Researcher: A lone histidine sits among phenylalanines at the site on our target, an Spx/MgsR family RNA polymerase-binding regulatory protein from Erysipelotrichaceae. The binder is an antibody Fv, numbered sequentially along each chain.

Target: MIRLYETGGCLSCRKAKAWLEENGISYRAMNIQNRTLSVQELKHLFSLATDIYEVISKRSTPVATFKKTHGFDIEEFSFNKLIEFLQQNPTAMKRPLITNGKILVSGYDEDEITALLPREKRNLWTARVEL

Starting binder: VH: EVQLVESGGGLVQPGGSLRLSCAASGYTFSDLAIHWVRQAPGKGLEWVGMIGVRKSYIRFNPNFKDRFTISADTSKNTAYLQMNSLRAEDTAVYYCATTGLFSFFILYWGQGTLVTVSS VL: DIQMTQSPSSLSASVGDRVTITCKSSQSLAYDDLGRNYLAWYQQKPGKAPKLLIYWASTLQSGVPSRFSGSGSGTDFTLTISSLQPEDFATYYCQQGKDTPWTFGQGTKVEIK

This is the structural model for those sequences.
Amino acid sequence: MIRLYETGGCLSCRKAKAWLEENGISYRAMNIQNRTLSVQELKHLFSLATDIYEVISKRSTPVATFKKTHGFDIEEFSFNKLIEFLQQNPTAMKRPLITNGKILVSGYDEDEITALLPREKRNLWTARVEL
Amino acid sequence: EVQLVESGGGLVQPGGSLRLSCAASGYTFSDLAIHWVRQAPGKGLEWVGMIGVRKSYIRFNPNFKDRFTISADTSKNTAYLQMNSLRAEDTAVYYCATTGLFSFFILYWGQGTLVTVSS
Amino acid sequence: DIQMTQSPSSLSASVGDRVTITCKSSQSLAYDDLGRNYLAWYQQKPGKAPKLLIYWASTLQSGVPSRFSGSGSGTDFTLTISSLQPEDFATYYCQQGKDTPWTFGQGTKVEIK
Repeated sequence: MIRLYETGGCLSCRKAKAWLEENGISYRAMNIQNRTLSVQELKHLFSLATDIYEVISKRSTPVATFKKTHGFDIEEFSFNKLIEFLQQNPTAMKRPLITNGKILVSGYDEDEITALLPREKRNLWTARVEL
Repeated sequence: EVQLVESGGGLVQPGGSLRLSCAASGYTFSDLAIHWVRQAPGKGLEWVGMIGVRKSYIRFNPNFKDRFTISADTSKNTAYLQMNSLRAEDTAVYYCATTGLFSFFILYWGQGTLVTVSS
Repeated sequence: DIQMTQSPSSLSASVGDRVTITCKSSQSLAYDDLGRNYLAWYQQKPGKAPKLLIYWASTLQSGVPSRFSGSGSGTDFTLTISSLQPEDFATYYCQQGKDTPWTFGQGTKVEIK
């Protein structure tokens, strides 16, 4: 099951959804402004990331406001505090975030998103692009 | 419970100096900034400045930058406002204040300490 | 610097009246598309520290009565008390938290008529 985390008005989110639909990949979209992600969901996303900025948008308004308010970077917080921060500030998340449960694709990139394809579909997609 | 207690207010002559203290308790001191806000008798609120304690991140209202300094001592959970070259118009109640964690608005205020600058 | 202008400077009202206080900023206080703005309202009674009423322009602080509400966005903001109570006679301040120096409106004193 592919999950796609999005906000309204996100161009990269629209591009990612169009790509998944063009390739016949079922997915469940979740608007992170409409529902607070659980601690479990956020822990899972971070477990698939190699650094927190694959999940957190460093240039987002909440992250910038935090730094201006407290005078240090959000990355200095403990993991549990980062989870709480994202629950209270969902627009601090990178968008889109796309996962099949095993890998995380952070943002829209035509090459990286192909990792969500089954092997057979990846081979066909690569042939189309190369031609 | 977050508590802030100011001390060090009193009477001082023009041109003098005074150091105010803000003792904080009930939270992890390095997690929040300490703000100083003053209020002259019968007047409105004026933001003096702030210190982000963890990295000593300091911002001042430009009206005070050259005369006032802000510092903190994490071993004592205390922030300080050093006021120099005091003038009669600096007569005010001085509050220290802080936000909540992940909130961006002042929520917790001390009781205030009165500074009187007169001959 | 972002200047905050409150009106009126004072008003007289009776218990049960609807009271409206306005606050204008010299720059937009917008934070996001959800209608959040870097704007707070405080209540202050004589001899006491200010008390947070409203943050994000329209969000009621915990423990604040529902007769208080905030509205507005961008540069124009309003605090409304729907039915004034005896304990609401106080001075009210708006405050922007977008940029340092943080600035307050000059205050609105609400007095008994």

Modeller: All structures and binding changes here are computed, not measured. Each trial is compared with the parent sequence, the best design so far.

Researcher: Characterise the effect of heavy-chain R54I.

Modeller: Unfavourable: predicted binding suffers. The arginine lies against target F72, whereas the variant cannot be placed reliably. A long, positive side chain may suit this spot near the target's acidic E76.

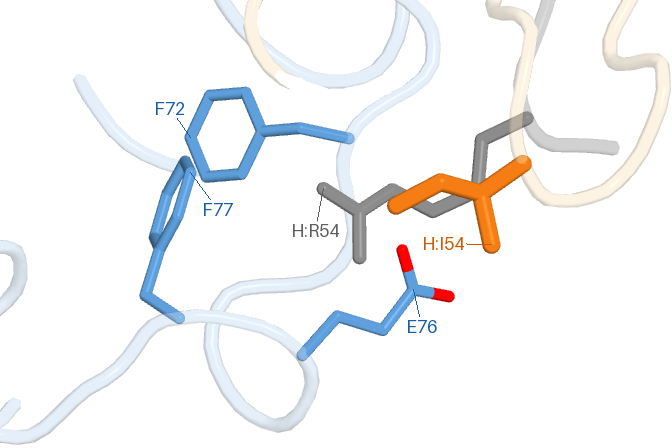
Heavy-chain R54I, with the old side chain gray, the new one orange, and target F72, E76 and F77 blue. In every panel, a dashed line is a polar contact in that particular model; some don't hold up in repeat predictions, and the text doesn't count them.

Researcher: Where does heavy-chain A33T/Y57F stand?

Modeller: Far behind the parent sequence in predicted binding. Heavy-chain A33 grazes target T69 and H70, and heavy-chain Y57 rests on target G71. The variant has no dependable pose; either crowding by threonine or the missing tyrosine hydroxyl could be responsible.

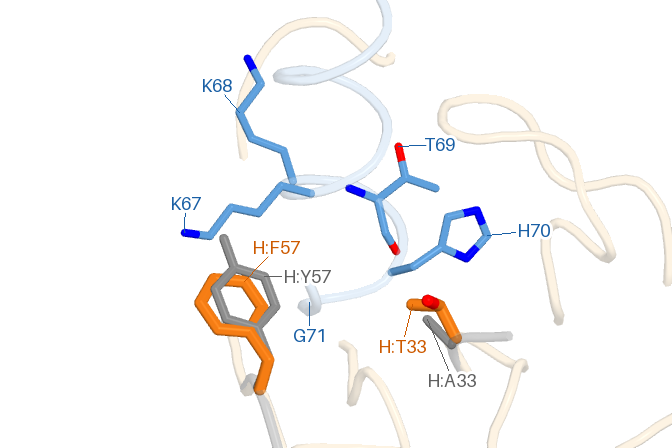
Heavy-chain A33T/Y57F laid onto the parent's pose, with target K67, K68, T69, H70 and G71.

Researcher: Is binding impaired by light-chain Y38H/K98T?

Modeller: No, it is predicted to be preserved, and the parent sequence stays. The tyrosine packs against and hydrogen-bonds to target T65, which histidine only brushes. Lysine and threonine both skim target K68, while heavy-chain L101 gains contact with target K81. The tyrosine's bond therefore looks dispensable.

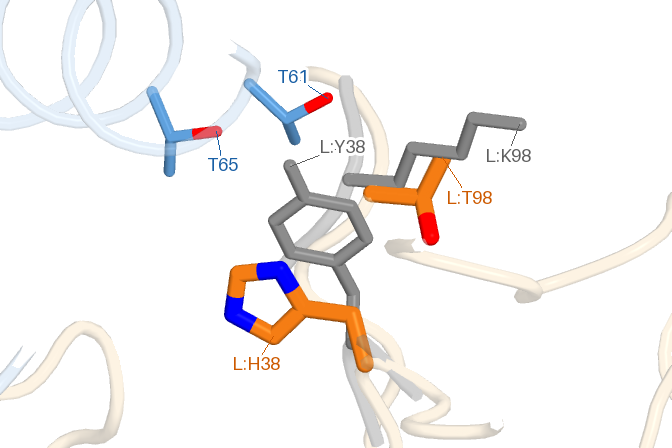
Light-chain Y38H/K98T with target T61 and T65.

Researcher: Could light-chain L34F boost binding?

Modeller: No, it is expected to reduce binding. Leucine sits against target Q33, and with phenylalanine the docking becomes uncertain. Perhaps the rigid ring is too bulky there.

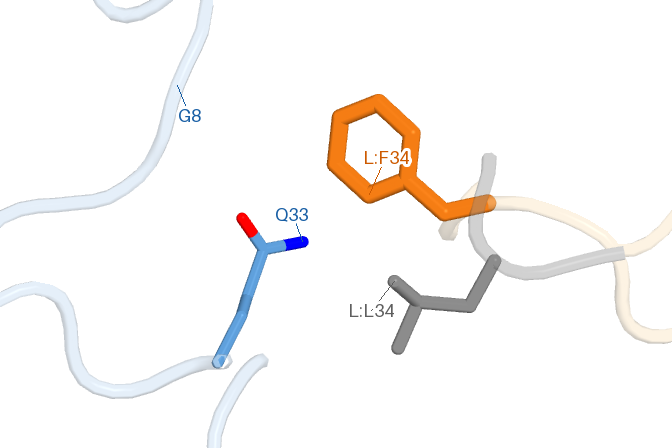
Light-chain L34F laid onto the parent's pose, with target G8 and Q33.

Researcher: Would skipping heavy-chain G52Y/light-chain Y31F mean missing a better binder?

Modeller: No, predicted binding declines sharply. The glycine just reaches target H70, while the light-chain tyrosine covers target T61, P62 and T65. No reliable arrangement emerges for the variant. A ring replacing glycine may clash, though the light chain's lost hydroxyl could also matter.

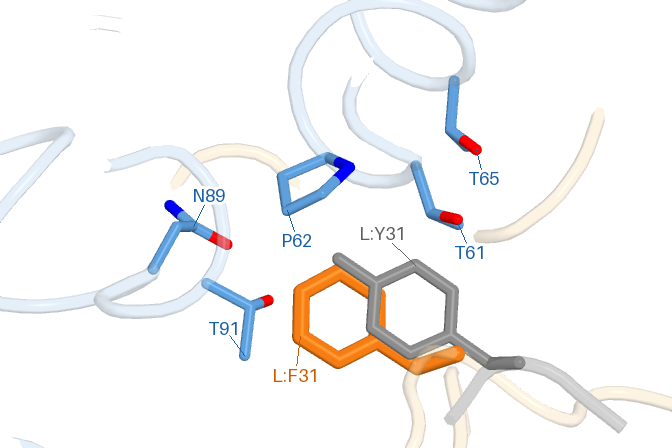
Light-chain Y31F with target T61, P62, T65, N89 and T91.

Researcher: What's the outcome of heavy-chain R54Y/Y57S?

Modeller: A large predicted reduction. The original residues lean on target F72 and G71 respectively, and the variant's placement is unresolved. Serine may be too small to cover the backbone that glycine leaves exposed, but losing arginine could contribute too.

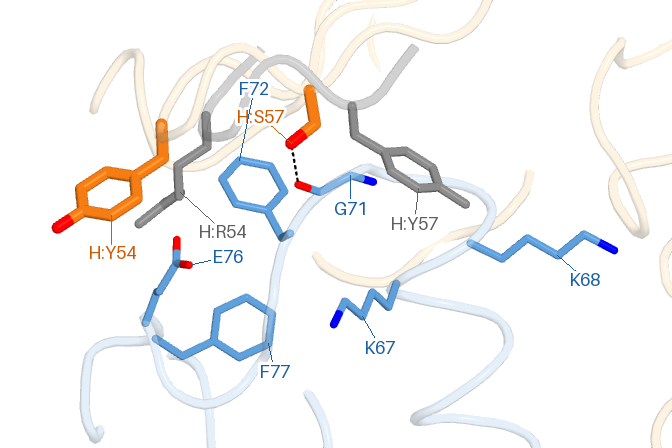
Heavy-chain R54Y/Y57S with target K67, K68, G71, F72, E76 and F77.

Researcher: How would you characterise heavy-chain M50L/Y57S?

Modeller: Strongly unfavourable for modelled binding. Methionine lightly touches target K68 and T69, tyrosine covers target G71, and the variant finds no convincing fit. Every trial replacing heavy-chain Y57 so far fares badly, suggesting it matters, although none changes it alone.

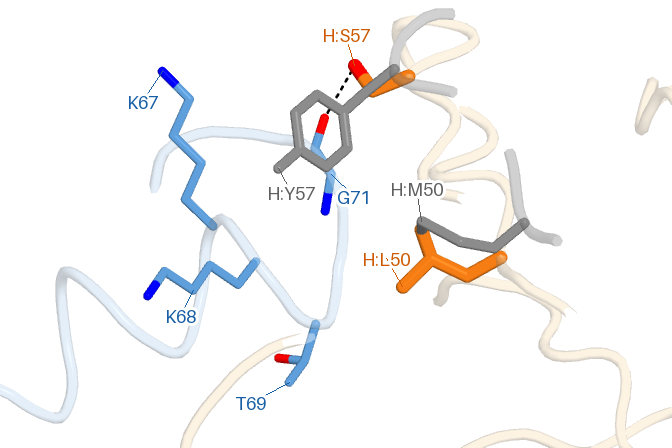
Heavy-chain M50L/Y57S with target K67, K68, T69 and G71.

Researcher: Where does light-chain T100D stand?

Modeller: Ahead in predicted binding, so it becomes the parent sequence. Threonine has no stable contact, whereas aspartate just reaches target K68, plausibly attracting its positive charge. Heavy-chain R59 now packs against that lysine and hydrogen-bonds to its backbone, and heavy-chain T99 meets target T69.

In exchange, light-chain D99 loses its salt bridge to target K68, light-chain Y38 its bond to target T65, and light-chain Y31 its packing on target P62. The gain may reflect this wider rearrangement.

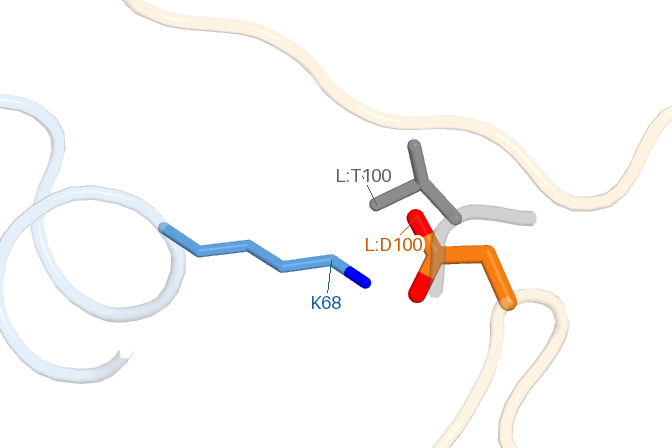
Light-chain T100D with target K68.

Researcher: Does light-chain R36Q impair binding?

Modeller: Yes, severely, in the prediction. Arginine hydrogen-bonds to target N89 and the backbone of target Q88, while the glutamine variant has no trustworthy pose. Glutamine can donate hydrogen bonds too, so reach or charge probably matters.

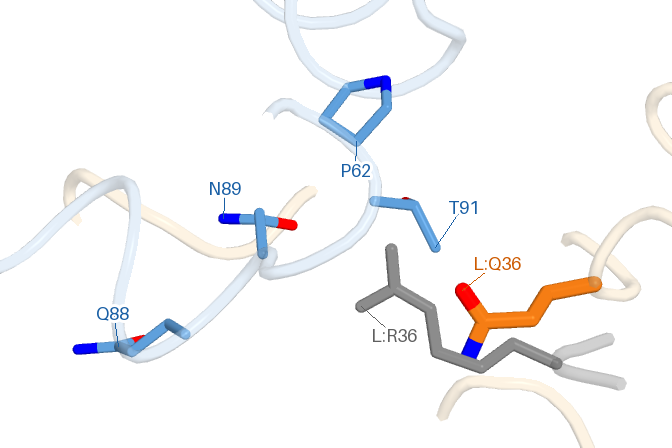
Light-chain R36Q with target P62, Q88, N89 and T91.

Researcher: Could heavy-chain L32H/T99V strengthen binding?

Modeller: Yes, a boost is predicted, and both replacements carry forward. Histidine, like leucine, only grazes target H70, and valine keeps threonine's contact with target T69. Heavy-chain A33 settles against target H70, while light-chain Y38 loses its packing on target T65. Swapping threonine's hydroxyl for a methyl may suit a sheltered spot, but neither replacement can be credited alone.

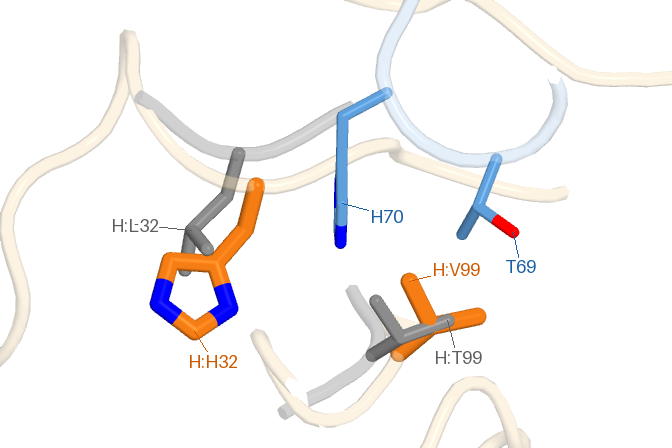
Heavy-chain L32H/T99V with target T69 and H70.

Researcher: Would leaving out the heavy-chain K55Y variant mean missing a better binder?

Modeller: No, it is predicted to bind about the same, so the parent sequence stands. Both residues lie against target F72. Lysine's salt bridge with target E76 gives way to packing and a hydrogen bond, apparently an even trade.

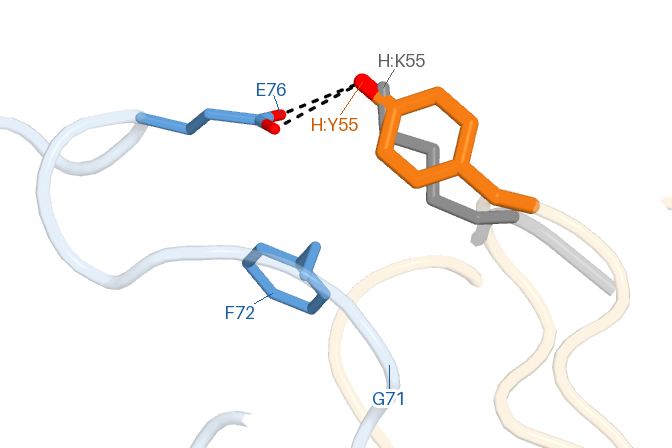
Heavy-chain K55Y with target G71, F72 and E76.

Researcher: What's the outcome of heavy-chain K55Y/light-chain Y38R?

Modeller: A predicted improvement, and both enter the parent sequence. The new tyrosine again trades the salt bridge for packing and a hydrogen bond at target E76, keeping contact with target F72. Light-chain Y38 skims target T65 and T69, while its arginine successor makes no lasting contact.

Elsewhere, heavy-chain V99 gains packing on target H70, light-chain L34 meets target P90, and light-chain R36 bonds to the target's Q88 backbone. Since the heavy-chain replacement alone is neutral, the light-chain one seems to tip the balance, perhaps indirectly; its own contacts don't explain why.

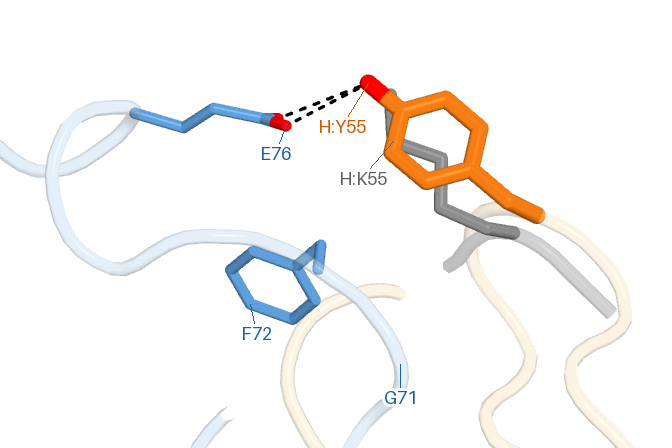
Heavy-chain K55Y with target G71, F72 and E76.

Researcher: Characterise heavy-chain F102D/light-chain L34S.

Modeller: Very unfavourable: computed binding suffers greatly. The phenylalanine nestles among target F66, F77, K81, E84, F85 and Q88, with a backbone hydrogen bond to target N89. The leucine touches target Q33, P90 and T91. The variant cannot be positioned with confidence. Burying a negative charge among aromatic rings, beside a glutamate, is probably costly, though shrinking the leucine may add to the loss.

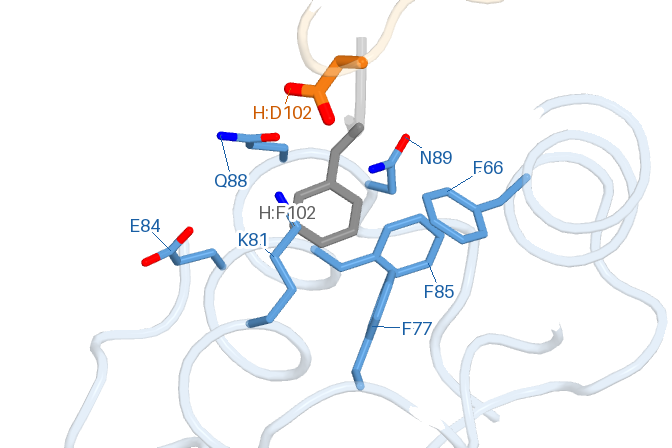
Heavy-chain F102D with target F66, F77, K81, E84, F85, Q88 and N89.

Researcher: How does heavy-chain Y55V/F104L compare with the parent sequence?

Modeller: Far behind in predicted binding. The tyrosine engages target F72 and E76, the phenylalanine spans target T65, F66 and T69, and the variant's pose is uncertain. Both replacements remove broad rings, and valine's side chain cannot hydrogen-bond, so either could be to blame.

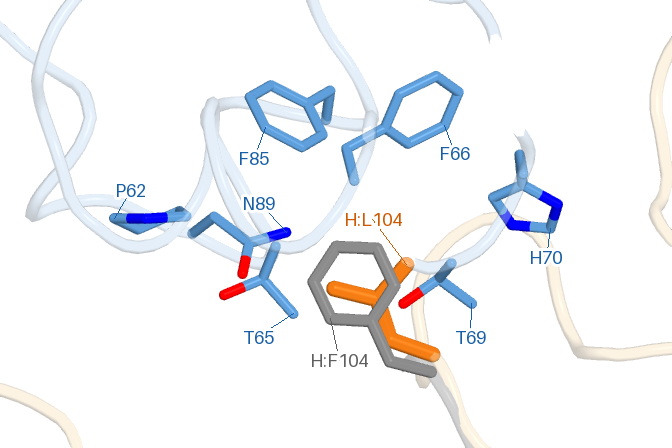
Heavy-chain F104L with target P62, T65, F66, T69, H70, F85 and N89.

Researcher: Is binding impaired by light-chain Y31H/D32T?

Modeller: Yes, modelled binding is impaired. Histidine keeps tyrosine's contact with target T61 but loses the packing and hydrogen bond at target T65. Threonine gives up aspartate's bond to target T91 and merely brushes target T61.

Heavy-chain F104 picks up target N89 and light-chain D33 picks up target P62, while heavy-chain V99 loses its packing on target H70. The new contacts seemingly cannot repay the lost ones.

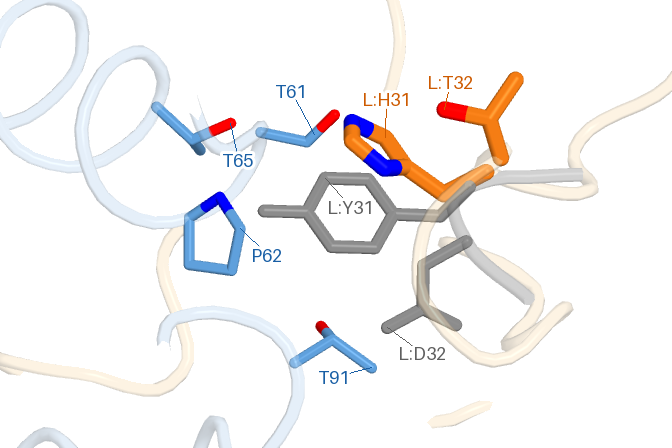
Light-chain Y31H/D32T with target T61, P62, T65 and T91.

Researcher: Which design is best overall?

Modeller: The one carrying heavy-chain L32H/K55Y/T99V and light-chain Y38R/T100D. It is predicted to bind far better than the start, with a confidently modelled interface.

Final binder: VH: EVQLVESGGGLVQPGGSLRLSCAASGYTFSDHAIHWVRQAPGKGLEWVGMIGVRYSYIRFNPNFKDRFTISADTSKNTAYLQMNSLRAEDTAVYYCATVGLFSFFILYWGQGTLVTVSS VL: DIQMTQSPSSLSASVGDRVTITCKSSQSLAYDDLGRNRLAWYQQKPGKAPKLLIYWASTLQSGVPSRFSGSGSGTDFTLTISSLQPEDFATYYCQQGKDDPWTFGQGTKVEIK

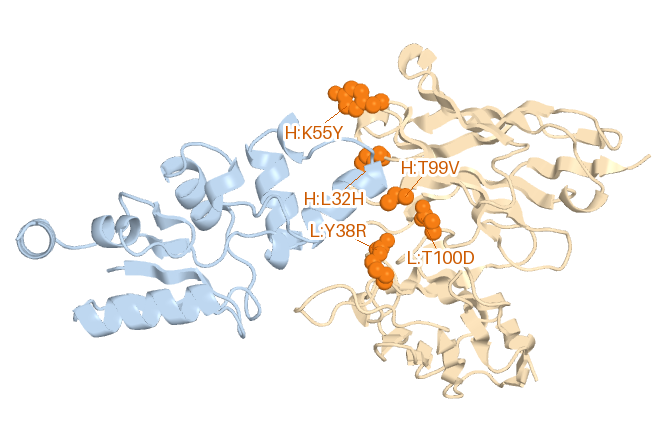
The final complex, target pale blue and binder pale orange, with side chains that differ from the start as orange spheres.

Researcher: What does this target want from a binder?

Modeller: The predictions favour a hydrophobic centre: heavy-chain F102 and L101 against the target's phenylalanine cluster, with heavy-chain F104 and V99 along the helix carrying target T69 and H70. Beside it, they favour heavy-chain R54 and either tyrosine or lysine at heavy-chain 55 for target F72 and E76, plus heavy-chain Y57 over target G71.

Polar contacts complete the rim: heavy-chain R59 and an acidic light-chain 100 near target K68, light-chain R36 reaching target Q88 and N89, and light-chain Y31 and D32 bonding to target T65 and T91.

The predictions disfavour isoleucine at heavy-chain 54, glutamine at light-chain 36 and phenylalanine at light-chain 34. Less certainly, since those replacements come in pairs, they argue against enlarging heavy-chain A33 or G52, stripping the contacting aromatic rings, or putting charge into the hydrophobic centre.